# Reading an Interface Through Substitutions: A Minibinder Against an ImmA/IrrE Family Metallo-endopeptidase

The target is an ImmA/IrrE family metallo-endopeptidase from Oscillospiraceae; the chain used may be one domain of it. The binder is a 75-residue minibinder.

Target sequence: MDKRDIEKNVNIMLERYGYSQEHDNYIDIVDFVRKLGFSVGSAELEDNDDGFLIVQPNGVDGLNDRIIGVNSKRSYEFKRFIIAHEFAHFILHYKGGSAYLHRENKKGKNEEENEADYYAANLIMPKNSFLREYNNLKNSGLENNAIGVQLASIYKVPLESALRRISEVIDIQAPKAHFGY

Starting binder sequence: SLREIAQLLLRMRFVDEPFIEAVLRFVKQIKAKLNRARAADDDDDDDDDDDDERELRELFDEAEERFEEQLRERR

Here is the predicted structure of the unmutated complex.
Amino acid sequence: MDKRDIEKNVNIMLERYGYSQEHDNYIDIVDFVRKLGFSVGSAELEDNDDGFLIVQPNGVDGLNDRIIGVNSKRSYEFKRFIIAHEFAHFILHYKGGSAYLHRENKKGKNEEENEADYYAANLIMPKNSFLREYNNLKNSGLENNAIGVQLASIYKVPLESALRRISEVIDIQAPKAHFGY
Amino acid sequence: SLREIAQLLLRMRFVDEPFIEAVLRFVKQIKAKLNRARAADDDDDDDDDDDDERELRELFDEAEERFEEQLRERR
């Protein structure tokens, strides 16, 4: 699934949840996934494990058991991203059928992890909402360094996540220059 | 796989109560599936093919006991 398809899917999910990109910023990611039938909780996991997704077709009532767990040792902000990331694996990478386990760890980047990261970023820092808050902060006179810190606080995400999102959303909106490649 | 799921559940600690209840429902559904598969199998007494399935049932039995104990301690 390419980035444009991911953005379209996330926007549909946000609309169904009742999230307004014109007015909202922070999303209660736990409430979001719970309203979609997920069980979410924290547990102490191995240091390499950030979180996991378990999906089990139950055959009863036509529903799947859907469990997202996050490592209780992670920060509040990072746990929020982990939840969105594991939800993204359900949307993007679970293909139905037998019991499914995805375990998030610190090793390895691959295409599926990049897709899940992008989906999660769009879900927790929705593009139009994030651009609006960025522009509000810029128009208030904040320097670029302070904008990233404030966006991380507004969206309740790690600073590195907000900085990466600025690159994805703001740099795409500006005309690209040859010396910027 | 179910074995990897069971092993993950057995390593988990400090699970909050609503999550414990969700995991218990999941474990009970898996055990019910395994028991239906056993009941539908008309094998006489040849247990060699069933050793892996017996081990799975034992792992999920242990996981259920651990989470039920955690739930009792919190209530």

All structures here are computed models, and whether a substitution helps, harms or leaves binding unchanged is likewise a computed judgment, not a measurement.

The site on the target is built largely from strands: S39 to A43, F52 and I54, Q56 to N58, D65 to G69, and A99 with Y100. Loop residues such as E44 and L45 border it. The surface mixes greasy side chains (V40, F52, I54, I67) with polar ones (S42, Q56) and acids (E44, D65).

In the starting model, the binder meets this surface with its first two helices and the loop between them. On helix 1, I5 packs against target I54 and L101, L8 against F52, and R11 forms a salt bridge with E46 while lying near the like-charged R103. In the loop, M12 packs against A43, L45 and F52, and R13 pairs backbone to backbone with E44. On helix 2, F19 covers V40, G41, F52, I67, I68 and G69, F26 packs on I54, Q56 and I67, and I30 rests on Q56. This design is the first baseline.

## 1. R11K + M12V

The first candidate changes R11, at the end of helix 1, to lysine and M12, at the start of the loop, to valine. It scores about level with the baseline, which stays in place. K11 keeps its positive charge but has only marginal contact with target E44 and E46, so the salt bridge is gone. V12 still packs on L45 but no longer on A43 or F52. Both replacements preserve the general character of the side chain, which may be why the predicted cost is small.

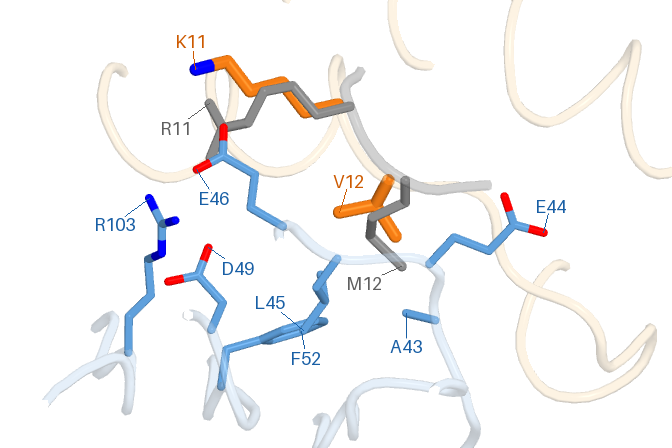
Old side chains are gray, new ones orange and target residues blue in this close-up of M12V and R11K near target A43, L45, E46, F52 and R103. Here and below, any dashes link polar atoms that lie close in one sampled model; the text follows the consensus of the predictions, so the two can differ.

## 2. I5K + L8A + F14H

Here I5 and L8 on helix 1 become lysine and alanine, and F14 in the loop becomes histidine. The candidate is far inferior by the score, and the baseline is kept. The model offers no dependable placement, so new contacts cannot be read. In the baseline, I5 and L8 cover I54, L101 and F52, while F14 only grazes S42 and A43. A likely reason is the loss of greasy surface on helix 1, though the three effects cannot be separated.

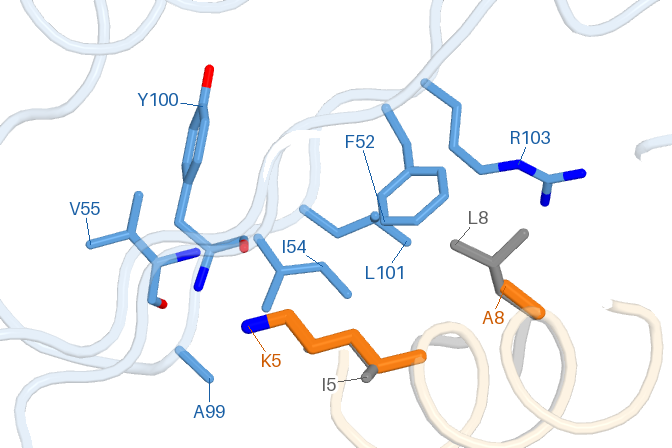
Close-up of I5K and L8A, laid onto the earlier design's pose, with target F52, I54, Y100 and L101.

## 3. L2E + I5D + F26Y

This candidate places acids at L2 and I5 on helix 1 and turns F26 on helix 2 into tyrosine. By the score it is far inferior, so nothing is carried forward. Again the binder has no trustworthy predicted position. I5 and F26 both pack on target I54 in the baseline, whereas L2 makes only slight contact with A99. A charged aspartate is poorly suited to the greasy patch that I5 covers, which may contribute; the share due to F26Y is unknown.

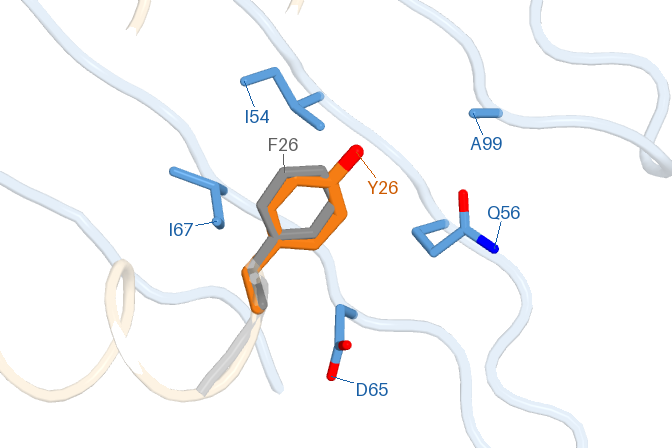
Close-up of F26Y, laid onto the earlier design's pose, with target I54, Q56, D65 and I67.

## 4. V15T + I30L + K33R

V15 in the loop becomes threonine, and on helix 2 I30 becomes leucine and K33 arginine. The candidate is inferior by the score, and the baseline stands. Yet it gains polar contacts: T15 hydrogen-bonds to S42, including its backbone, and R33 hydrogen-bonds to the backbone of P57 and packs on N58. Meanwhile L30 loses most of the packing that I30 has on Q56. That loss may matter, but the contacts do not settle why the balance is unfavorable.

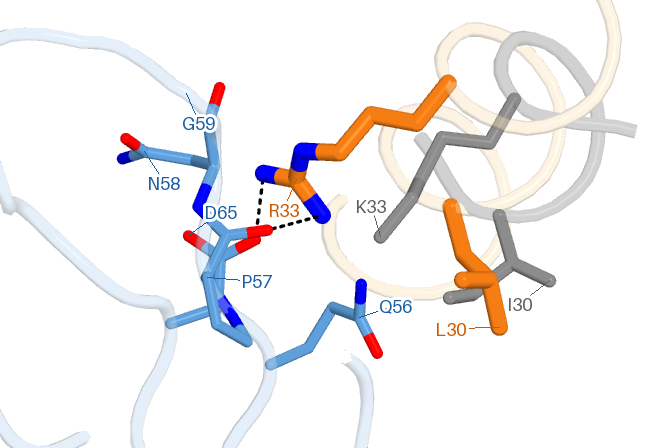
Close-up of K33R and I30L beside target Q56, P57, N58 and D65.

## 5. F19T + Q29K

Both substitutions lie on helix 2: F19 becomes threonine and Q29 becomes lysine. The result is far inferior by the score, and the baseline is retained. K29 improves on the light contact of Q29, packing on target N58 and forming a salt bridge with D65. T19, however, only skims V40 and G41, where F19 packs on six residues. The small threonine probably leaves much of that surface uncovered, a loss that the new salt bridge does not appear to offset.

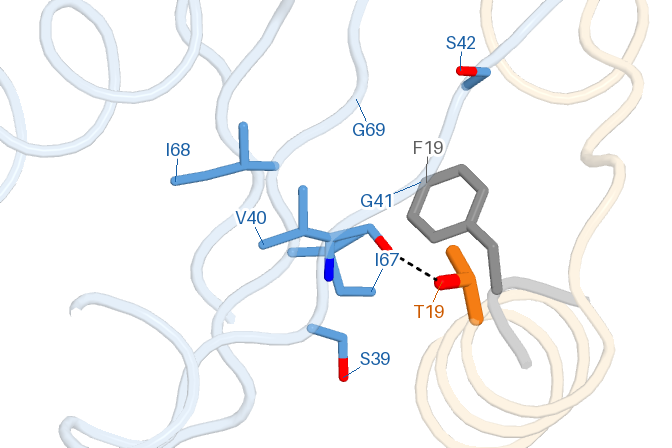
Close-up of F19T with target V40, G41, I67, I68 and G69.

## 6. I5L + F19H + I30Q

I5 on helix 1 becomes leucine, while F19 and I30 on helix 2 become histidine and glutamine. This candidate, too, is far inferior by the score and leaves the baseline unchanged. No reliable pose emerges. The baseline side chains pack on I54 and L101 (I5), the broad patch around V40 and I67 (F19), and Q56 (I30). Two of the three replacements are more polar, a plausible source of trouble, but the candidate cannot say which substitution is responsible.

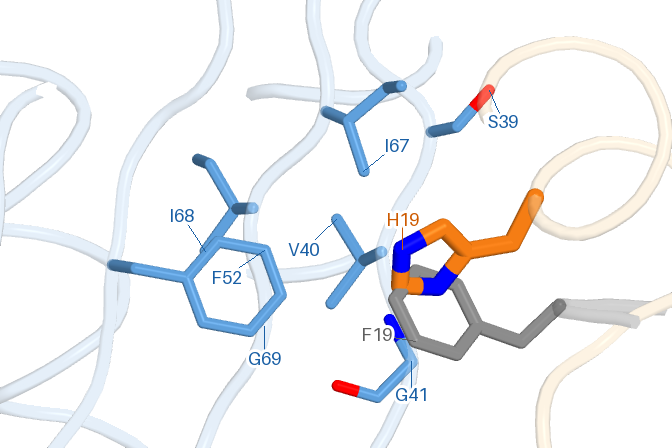
Close-up of F19H with target V40, G41, F52, I67 and I68.

## 7. L2R + R13M + F14L

L2 on helix 1 becomes arginine; in the loop, R13 becomes methionine and F14 leucine. The score puts this candidate level with the baseline, which remains. R2 gains a hydrogen bond to target Q56. M13 keeps the backbone pairing with E44 and also packs on it, and L14 packs on A43. On the other side of the ledger, F19 no longer packs on F52. The backbone pairing does not depend on arginine's side chain, which may help explain why R13M is tolerated here.

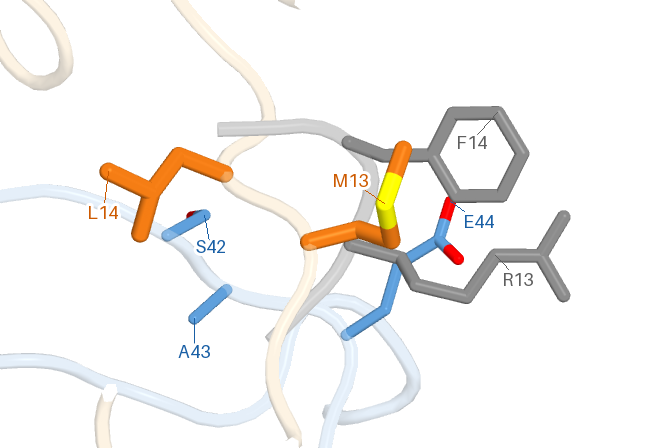
Close-up of R13M and F14L near target S42, A43 and E44.

## 8. D16N + F19Q

D16 in the loop becomes asparagine and F19 on helix 2 becomes glutamine. Scored against the baseline, the pair is far inferior and is dropped. The model cannot place the binder with confidence. D16 has only light contact with G41 and S42 in the baseline, while F19 is its most widely connected residue. Replacing an aromatic ring with a polar amide probably suits this partly greasy patch badly, although D16N may contribute as well.

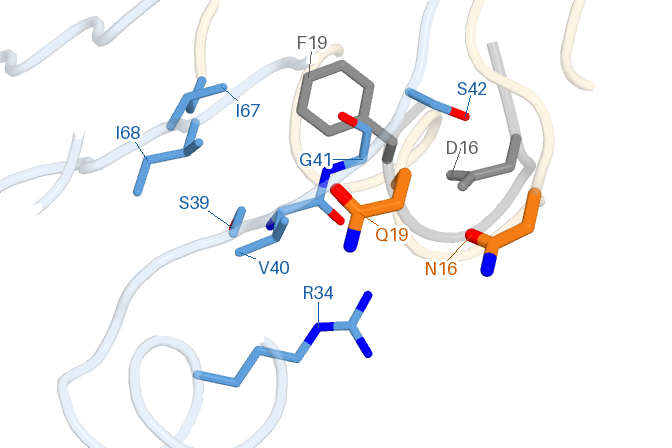
Close-up of F19Q and D16N, laid onto the earlier design's pose, with target V40, G41, S42 and I67.

## 9. I5V + I30K

I5 on helix 1 becomes valine and I30 on helix 2 becomes lysine. The candidate is far inferior by the score; the baseline continues. V5 still packs on I54 but not on L101, and K30 swaps packing on Q56 for a hydrogen bond to it. The whole pose shifts, with F19 losing G69 and F26 losing I67, while R13 gains a salt bridge with E44. Valine's smaller size may explain the lost L101 contact, but not necessarily the size of the drop.

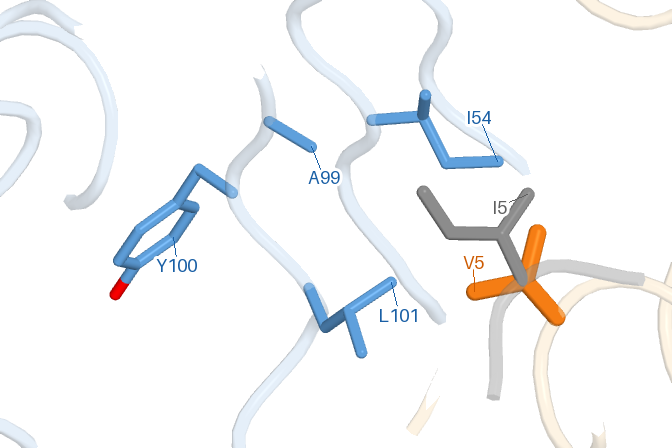
Close-up of I5V with target I54, A99, Y100 and L101.

## 10. E4F + V23G

E4 on helix 1 becomes phenylalanine and V23 on helix 2 becomes glycine. By the score this is far inferior, and the baseline holds. Neither original residue does much at the interface: E4 brushes L101 and V23 brushes I67. With no confident placement for the candidate, contacts cannot explain the result. One possibility is that glycine, which generally disfavors helices, weakens helix 2, but E4F is not excluded as a cause.

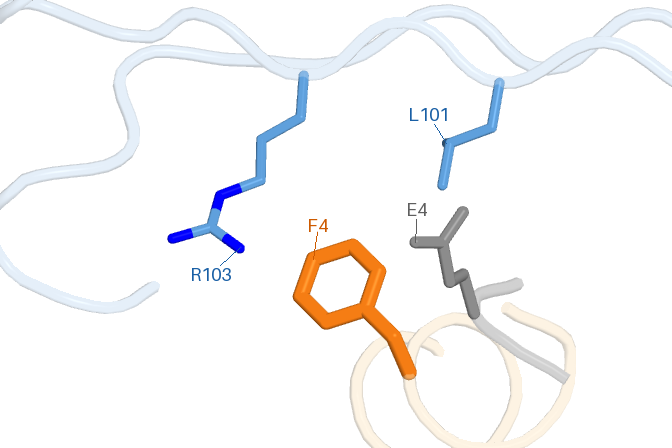
Close-up of E4F with target L101 and R103.

## 11. E4D + R11K + K33L

On helix 1, E4 becomes aspartate and R11 lysine; on helix 2, K33 becomes leucine. The candidate is on a par with the baseline by the score, so the baseline is kept. D4 has no steady contact with the target, and L33 touches Q56 only lightly. K11 retains the salt bridge with E46 and is no longer listed close to R103. The charge that matters to E46 is preserved, a fair reason for R11K to be tolerated.

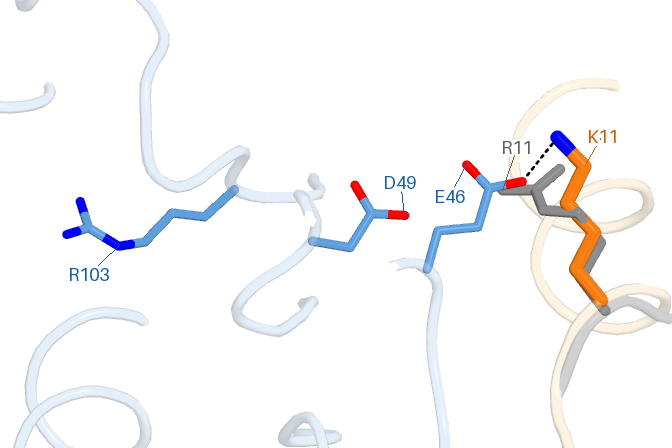
Close-up of R11K with target E46, D49 and R103.

## 12. E4I + V15L + Q29F

E4 on helix 1 becomes isoleucine, V15 in the loop leucine, and Q29 on helix 2 phenylalanine. The candidate is inferior by the score and is not adopted. I4 packs on H102, F29 packs on Q56 and S98, and L15 merely grazes S42. The pose moves: I5 exchanges I54 and L101 for Y100. Added greasy contact does not guarantee a better prediction; perhaps the displacement of I5 costs more than the new packing returns.

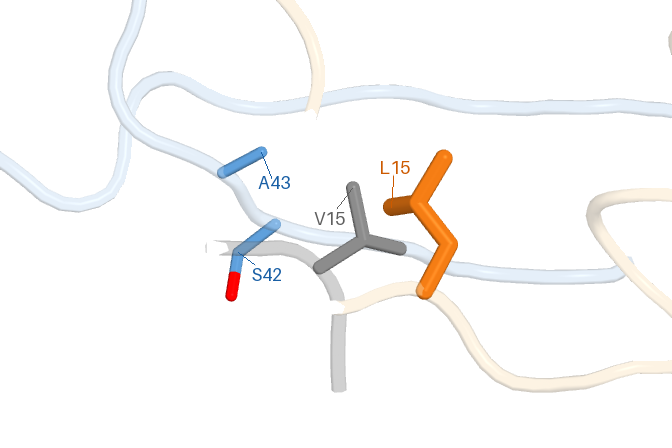
Close-up of V15L with target S42 and A43.

## 13. L8N + R13H + K33H

L8 on helix 1 becomes asparagine, R13 in the loop histidine, and K33 on helix 2 histidine. This candidate is far inferior by the score, leaving the baseline as it was. N8 loses the packing on F52 and only brushes Y100. H13 loses the backbone pairing with E44, and H33 has no steady contact. I5 also gives up L101, and I30 gives up Q56. Polar asparagine is a poor match for the aromatic F52, one likely factor among several.

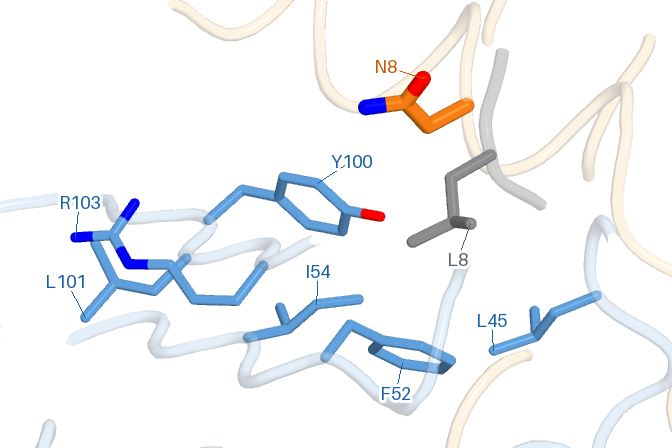
Close-up of L8N with target F52, I54, Y100 and L101.

## 14. R13K + F19A + Q29H

R13 in the loop becomes lysine, while F19 and Q29 on helix 2 become alanine and histidine. The score rates the candidate far inferior, and the baseline persists. K13 pairs backbone to backbone with S42 instead of E44, and H29 packs on Q56. A19 barely reaches S39, the pose shifts, and I5 loses I54 while R11 loses E46. Alanine is much too small to replace the coverage of F19, which probably contributes.

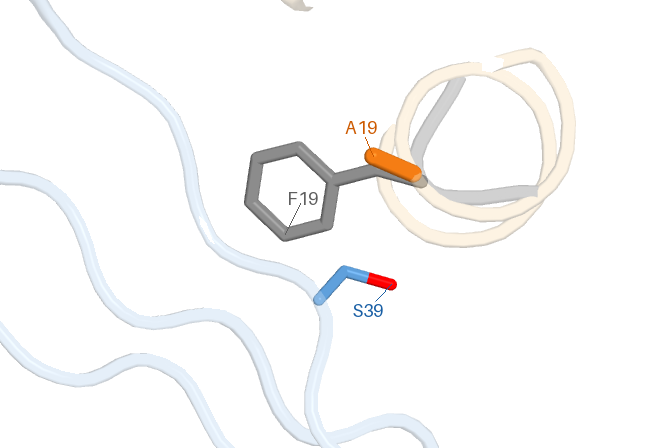
Close-up of F19A, with the old binder laid onto the new pose, beside target S39.

## 15. D16E + Q29R

D16 in the loop becomes glutamate and Q29 on helix 2 becomes arginine. The candidate is far superior by the score and becomes the new baseline, carrying both substitutions forward. E16 makes a hydrogen bond to S42, where D16 had only light contact. R29 packs on N58 and D65 and forms a salt bridge with D65, on which F26 now packs too. Opposite charges at R29 and D65 offer a plausible reason, but the two substitutions are not tested apart.

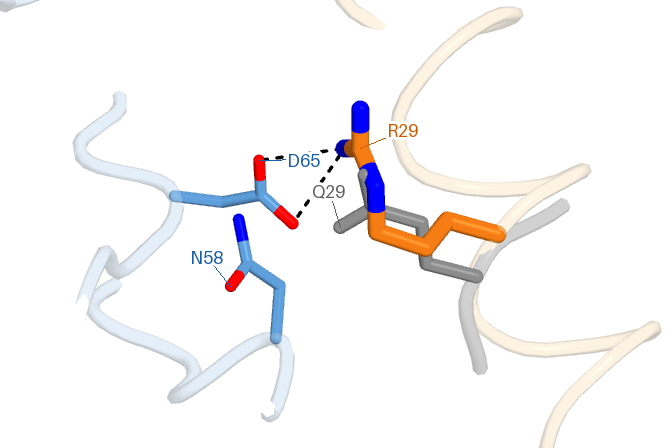
Close-up of Q29R with target N58 and D65.

## 16. R3K + M12V + F67I

Working from the new baseline, this candidate changes R3 on helix 1 to lysine, M12 in the loop to valine, and F67 on helix 3 to isoleucine. It is superior by the score and replaces the baseline, with all three substitutions kept. Neither position 3 nor position 67 has steady target contact before or after. V12 trades A43 and F52 for L45. R13 now packs on E44, and E16 packs on G41 and adds a hydrogen bond to the backbone of S42. Against this, L2 loses A99, I5 loses L101 and R11 loses E46. The closer fit of the loop may underlie the gain, but its source is not isolated.

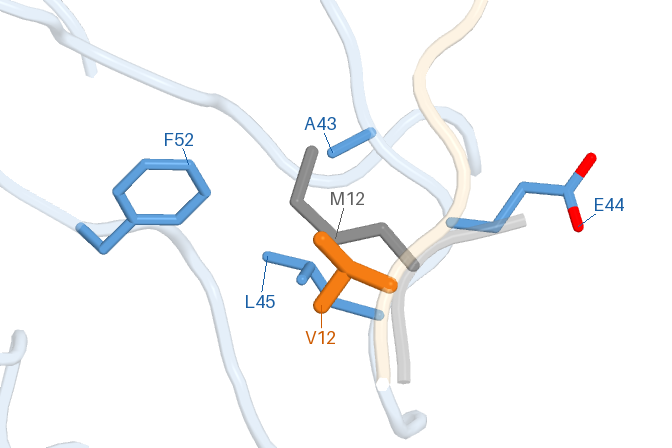
Close-up of M12V with target A43, E44, L45 and F52.

## The overall best

The last candidate is the overall best, far superior to the start by the score, with a confidently predicted interface. It carries R3K, M12V, D16E, Q29R and F67I.

Final binder sequence: SLKEIAQLLLRVRFVEEPFIEAVLRFVKRIKAKLNRARAADDDDDDDDDDDDERELRELFDEAEERIEEQLRERR

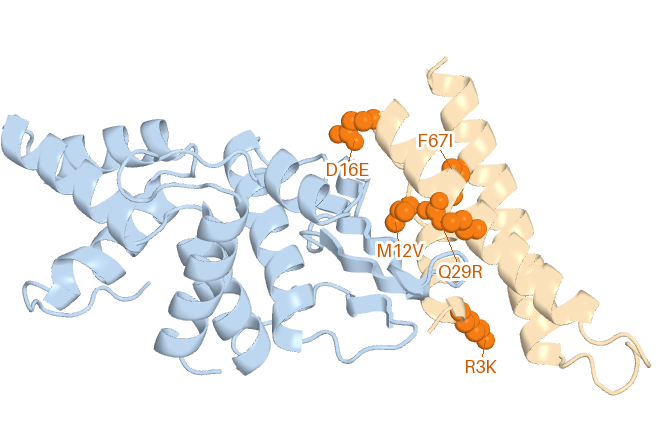
The whole final complex, with the target pale blue, the binder pale orange and the side chains that differ from the start shown as orange spheres.

## What this target wants from a binder

The predictions favor a greasy core flanked by well-placed polar contacts. Position 19 calls for a large aromatic: in the final model F19 spans S39 to S42, I67 and G69, and every candidate with threonine, histidine, glutamine or alanine there falls far behind, though always with other substitutions present. Positions 5 and 8 favor isoleucine and leucine against I54, F52 and Y100. Polar or smaller replacements there accompany large losses, as does leucine at 5, again never alone. F26 and I30 are best kept, on similarly shared evidence.

Around this core, the loop favors glutamate at 16, facing S42, and a backbone pairing between residue 13 and E44. Position 12 accepts valine against L45. Position 29 favors arginine, whose charge suits D65; lysine forms the same salt bridge, but is seen only alongside the loss of F19. Position 11 tolerates lysine, and its salt bridge with E46 is absent from the best design, so it seems dispensable.

What to avoid, as far as these predictions go, is charge or small polar groups in the greasy core, and trading that core for isolated new contacts elsewhere.